Side-chain swaps in a minibinder against a flavin reductase-like protein

The target is a flavin reductase-like domain-containing protein from Eubacteriales, possibly a single domain of it.

Target sequence: MKEINAEELKGNLIEMINKKWALVTAGDHEKANTMTVSWGSFGEFWSKPVITIYIRPQRYTKQFIDEQKEFSVCMLPEEYRKALTYCGRTSGKDVADKFAGAGLTLDFCGDVPVIKEAGITLICRKMCEGDIDPATFADPEEGAKVYPDKDYHRYYIAEIEKVLVPDEY

Starting binder: SVFDGEYDGNPEMYLEILIAYPEGKAELIARLKDLLANGTPEDIAATGKTREELEAALAQAIINKAAALKEIKIQLAQ

All structures and outcomes here are computed predictions about the interface, not measurements.

Trial 1 swaps Glu16Asp and Glu23Thr, and predicted binding falls below that of the starting design, our first reference. In the binder's first helix, Glu16 rests on target Trp21 and pairs with Arg81, while Glu23 pairs with Arg89. Shortening one acid and removing the other may cost both salt bridges, though the variant cannot be placed reliably.

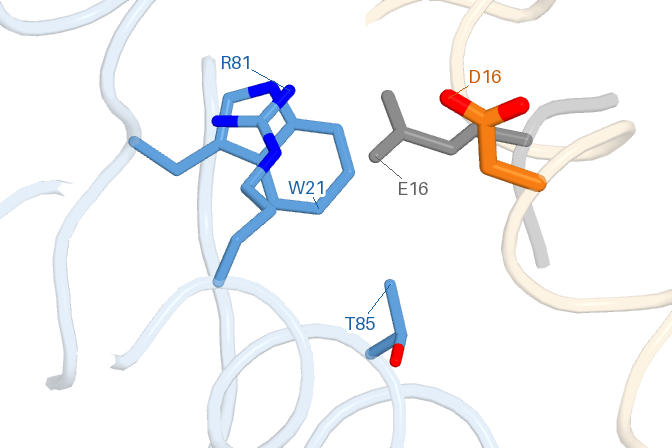
Glu16Asp near target Trp21, Arg81 and Thr85, with the old side chain gray, the new one orange and target residues blue. Only one of the repeated predictions is pictured each time, with dashes for its possible hydrogen bonds; the text counts only contacts that most of the models share.

Trial 2 sets Pro11Phe and Glu16Val against the reference, and the predicted advantage goes to the reference. Pro11, in the same helix, lies against target Trp39. Phenylalanine is much bulkier, and valine cannot pair with target Arg81. Either could matter, but the new pose is uncertain.

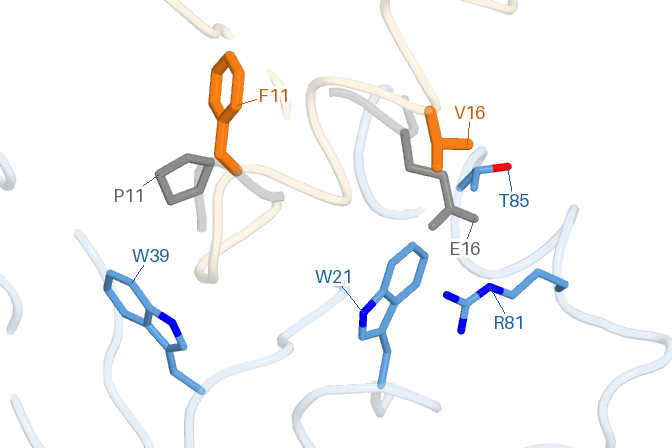
Glu16Val and Pro11Phe with target Trp21, Trp39, Arg81 and Thr85.

Once trial 3 introduces Ser1Gly and Tyr21Met, the modelled interaction stays about the same. Binder position 1 has no lasting contact either way, and methionine leans on target Arg89 as tyrosine does, suggesting that a ring is optional here. The reference stays.

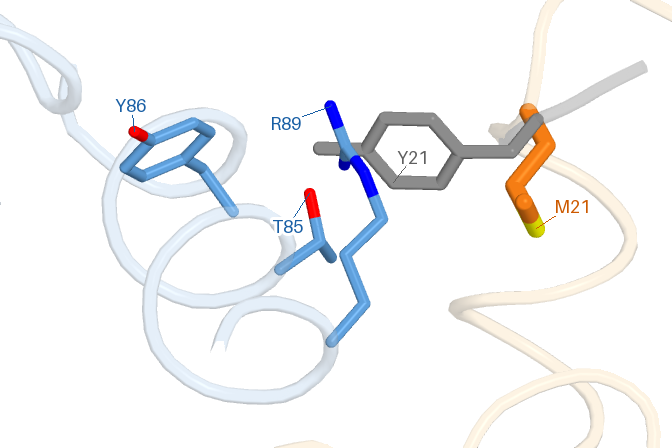
Tyr21Met beside target Thr85, Tyr86 and Arg89.

After Asp8Glu and Ala20Ser in trial 4, predicted binding improves. Asp8, in the binder's N-terminal loop, packs against target Val37 and Trp39 and hydrogen-bonds to Ser38. The longer glutamate instead reaches Met35 and Ile55, forms salt bridges with Arg56 and Arg59, and pairs its backbone with Thr36 and Ser38. In the helix, Ala20 only grazes target Thr85, whereas serine packs there and hydrogen-bonds to Arg89. Either swap could be responsible, and both enter the reference.

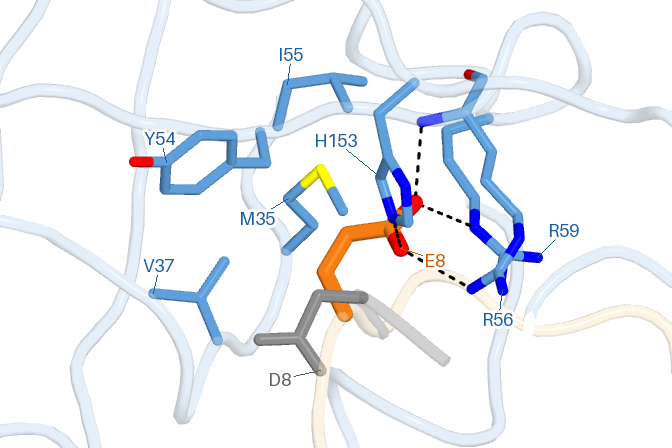
Asp8Glu among target Met35, Val37, Tyr54, Ile55, Arg56, Arg59 and His153.

Trial 5 compares Glu6Leu and Glu8Tyr with the reference, which comes out far ahead in the prediction. Binder Glu6, also in the loop, hydrogen-bonds to target Asn33, Thr61 and nearby backbone, and pairs with Lys98. Both loop acids give way to uncharged side chains that probably suit these polar sites poorly, and no dependable pose emerges.

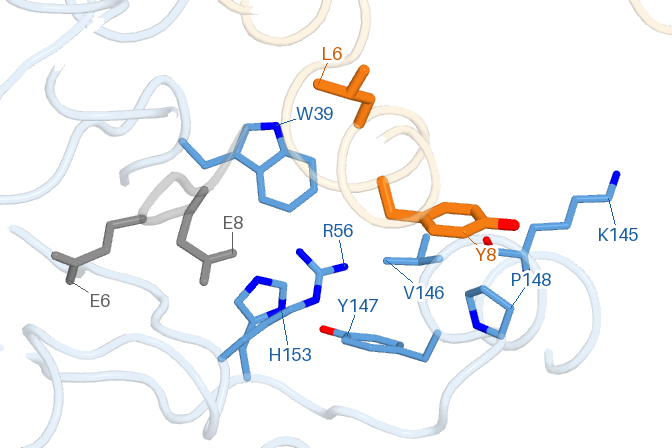
Glu8Tyr and Glu6Leu laid onto the earlier design's pose, with target Trp39, Arg56, Tyr147 and His153 among those drawn.

With Glu6Lys alone in trial 6, the computed interaction weakens sharply. The pose is unresolved, but this single swap shows how sensitive position 6 is. Lysine cannot accept the hydrogen bonds that glutamate does, and it would bring a positive charge toward target Lys98 and Arg59.

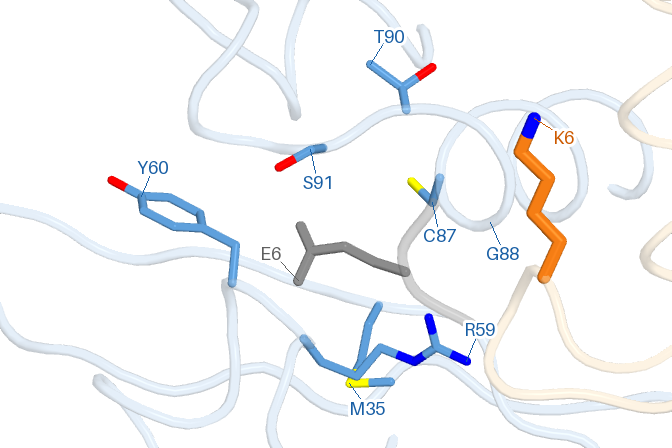
Glu6Lys laid onto the earlier design's pose, near target Met35, Arg59, Tyr60 and Ser91.

Predicted binding drops after Phe3Glu and Glu6Gln in trial 7. Glu3 gives up the contact that Phe3 makes from the loop to target Arg89. Gln6 keeps the backbone pairing with target Thr36 and Gly88 and the bonds to the Tyr60 and Thr61 backbone, but loses others, including those to Asn33 and Lys98. Glutamate's shape seems to preserve the pose even without its charge.

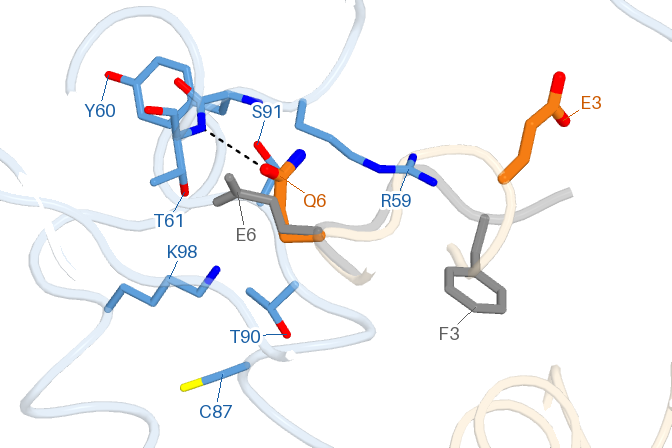
Glu6Gln and Phe3Glu, with target Arg59, Tyr60, Thr61, Ser91 and Lys98 among those drawn.

Trial 8 puts Phe3Tyr and Tyr21Glu up against the reference, and the prediction favors the reference. Tyr3 loses steady contact with target Arg89. Glu21 still lies against that arginine but forms no salt bridge, so the added charge has no evident payoff.

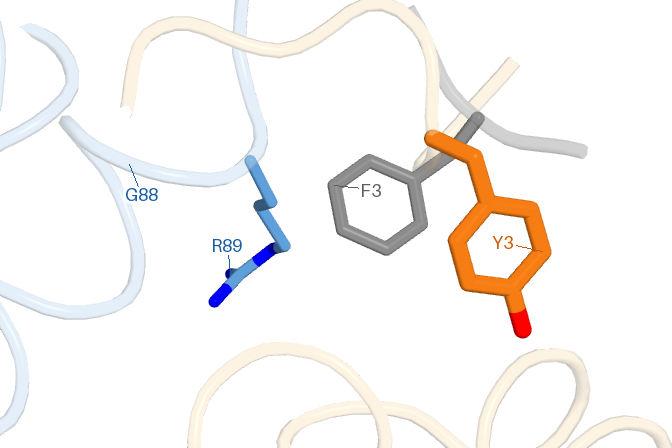
Phe3Tyr near target Gly88 and Arg89.

When trial 9 brings in Glu6Gly and Tyr21Leu, the modelled interaction becomes far weaker, with no trustworthy pose. Glycine removes the whole hydrogen-bonding side chain and may loosen the loop. Leucine's effect beside target Arg89 cannot be separated out, though the earlier results make position 6 the likelier cause.

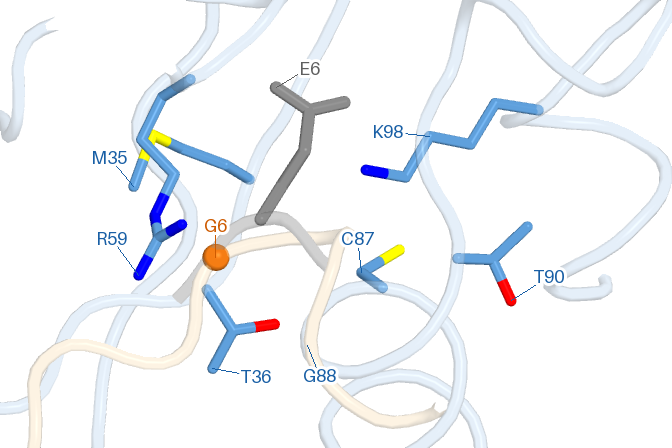
Glu6Gly, with target Met35, Thr36, Arg59, Gly88 and Lys98 among those drawn.

After Tyr7Phe and Glu8Ala in trial 10, predicted binding falls steeply. Loop residue Tyr7 packs against target Gly88 and bonds to Arg59 through its backbone, which phenylalanine could also do. Alanine cannot replace Glu8's salt bridges to target Arg56 and Arg59, a plausible cause, although the variant's placement is unreliable.

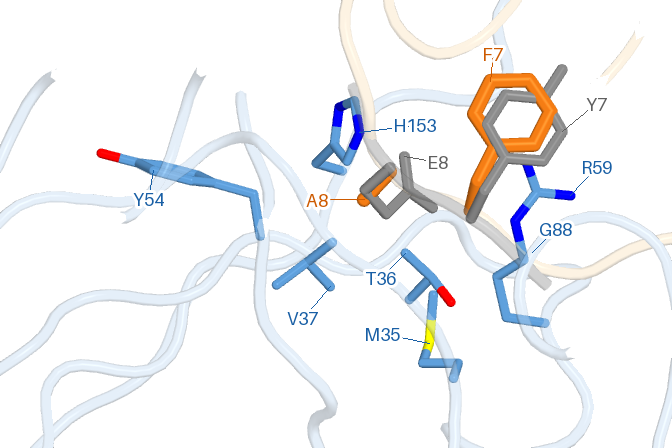
Glu8Ala and Tyr7Phe, with target Met35, Tyr54, Arg59, Gly88 and His153 among those drawn.

Trial 11 weighs Glu8Asp and Glu12Asn against the reference, and the prediction is roughly a tie. Asp8 returns to its contacts with target Val37, Ser38 and Trp39. In the helix, Asn12 loses Glu12's salt bridge to target Lys19, while binder Asp4 gains one to Arg59. Either acid appears workable at position 8, which cautions against crediting Glu8 alone for trial 4. The reference stays.

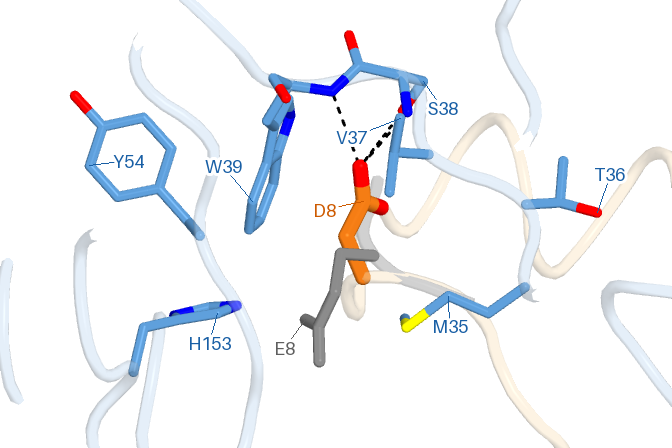
Glu8Asp, with target Val37, Ser38, Trp39 and His153 among those drawn.

Once Tyr21Phe is introduced in trial 12, the computed interaction strengthens. The ring packs against target Arg89 with or without its hydroxyl, and binder Asp4 gains a backbone hydrogen bond to target Ser91. The local contacts do not explain the gain. Phe21 joins the reference.

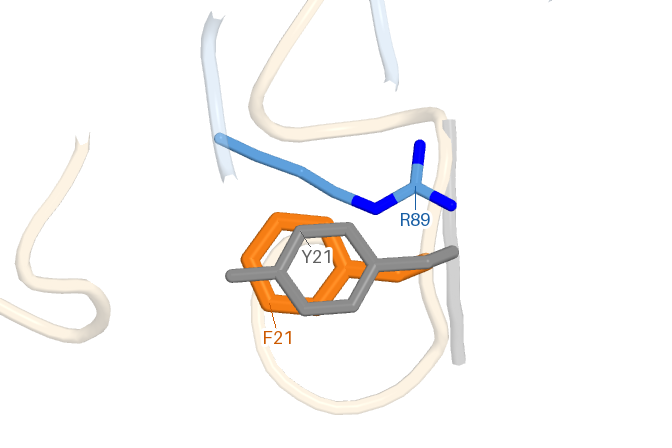
Tyr21Phe beside target Arg89.

Predicted binding after Gly5Tyr and Glu8Leu in trial 13 is greatly reduced, and the pose is in doubt. Loop residue Gly5 only brushes target Arg59, Gly88, Arg89 and Thr90, and tyrosine adds bulk there. Leucine removes the acid beside target Arg56 and Arg59, a loss shared with the poor variants of trials 5 and 10.

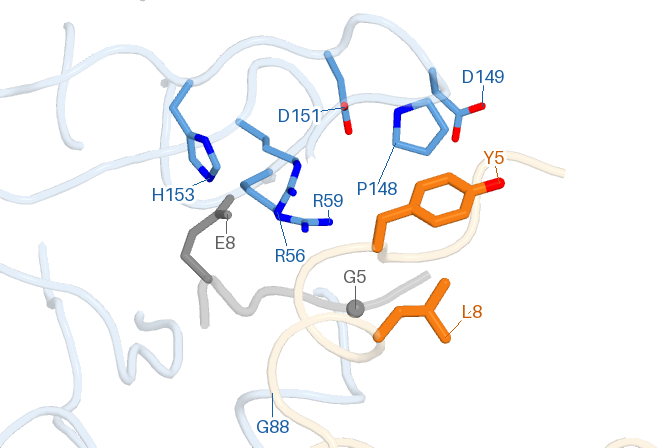
Glu8Leu and Gly5Tyr laid onto the earlier design's pose, with target Arg56, Arg59, Gly88 and His153 among those drawn.

Trial 14 sets Pro22Ala and Glu27Gln against the reference, and the variant takes a large predicted advantage. Neither helix position holds a steady target contact before or after. Binder Ser20 gains a hydrogen bond to target Thr85, while Asp4 loses its bond to Ser91 and Glu6 those to Asn33 and Gly92. These shifts hardly explain the gain, though replacing a proline may let the helix form more regularly. Both swaps carry forward.

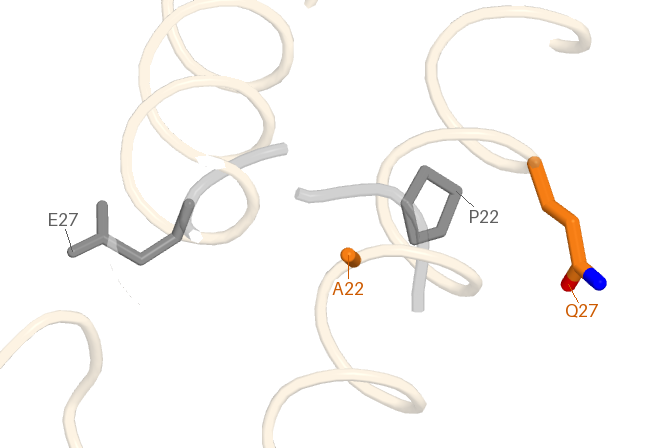
Pro22Ala and Glu27Gln, with no target residue close enough to draw.

With Gly5Phe and Gly24Asp in trial 15, the modelled interaction grows stronger. Phe5 keeps the backbone bond that Gly5 now makes to target Arg59 and adds packing against Arg89, which binder Phe3 no longer touches. In the helix, Gly24 has no steady contact, whereas Asp24 packs against Arg89 and forms a salt bridge with it. A ring and an acid plausibly suit the arginine's flat, charged end, and both enter the reference.

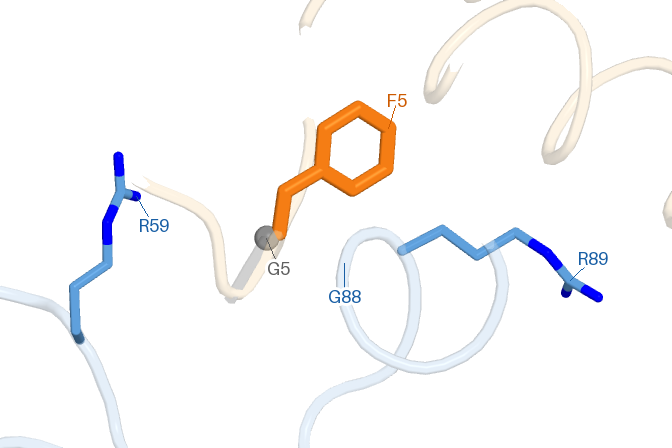
Gly5Phe with target Arg59, Gly88 and Arg89.

After Glu6Ala and Phe21Asp in trial 16, predicted binding is much reduced. Ala6 only skims target Met35, Thr36, Arg59 and Gly88, losing glutamate's hydrogen bonds. Asp21 keeps the contact with target Arg89 and adds a salt bridge, while binder Ser20 loses its bond to that arginine. The new charge pair apparently cannot offset these losses, and the reference stays.

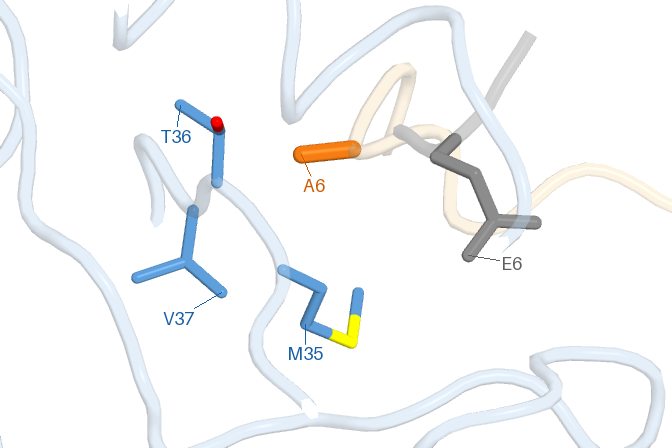
Glu6Ala near target Met35, Thr36 and Val37, with the old binder laid onto the new pose.

The best design is the one from trial 15, carrying Gly5Phe, Asp8Glu, Ala20Ser, Tyr21Phe, Pro22Ala, Gly24Asp and Glu27Gln. It is predicted to bind far better than the start, with a confidently modelled interface.

Final binder: SVFDFEYEGNPEMYLEILISFAEDKAQLIARLKDLLANGTPEDIAATGKTREELEAALAQAIINKAAALKEIKIQLAQ

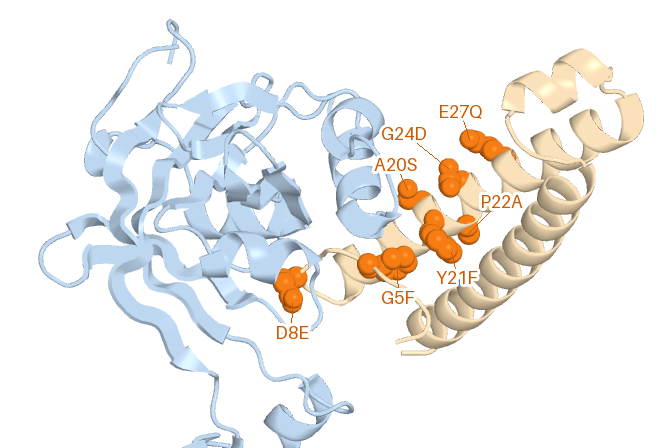
The whole final complex, with the target pale blue, the binder pale orange and side chains that differ from the start as orange spheres.

The predictions favor a binder anchored by two loop acids. Position 6 needs glutamate, which hydrogen-bonds to target Thr61 and the Tyr60 and Thr61 backbone while its own backbone pairs with Thr36 and Gly88. Position 8 suits glutamate reaching target Arg56, Arg59 and His153, or aspartate bonding to Ser38. Every variant that replaces Glu6 or removes the acid at 8 fares worse, so positive, hydrophobic or tiny side chains are best avoided there.

Along the helix, the favored design keeps hydrophobic Met13 against target Trp21 and Val37, Glu16 paired with Arg81, and a small hydroxyl at 20 bonding to Thr85 and Arg89. It surrounds target Arg89 with Phe5, Ile17, Phe21 and Asp24. Variants with an acid at 21 or a shorter residue at 16 fare worse, though always alongside another swap. Away from the contacts, the predictions prefer Ala22 and Gln27 together over the original proline and glutamate.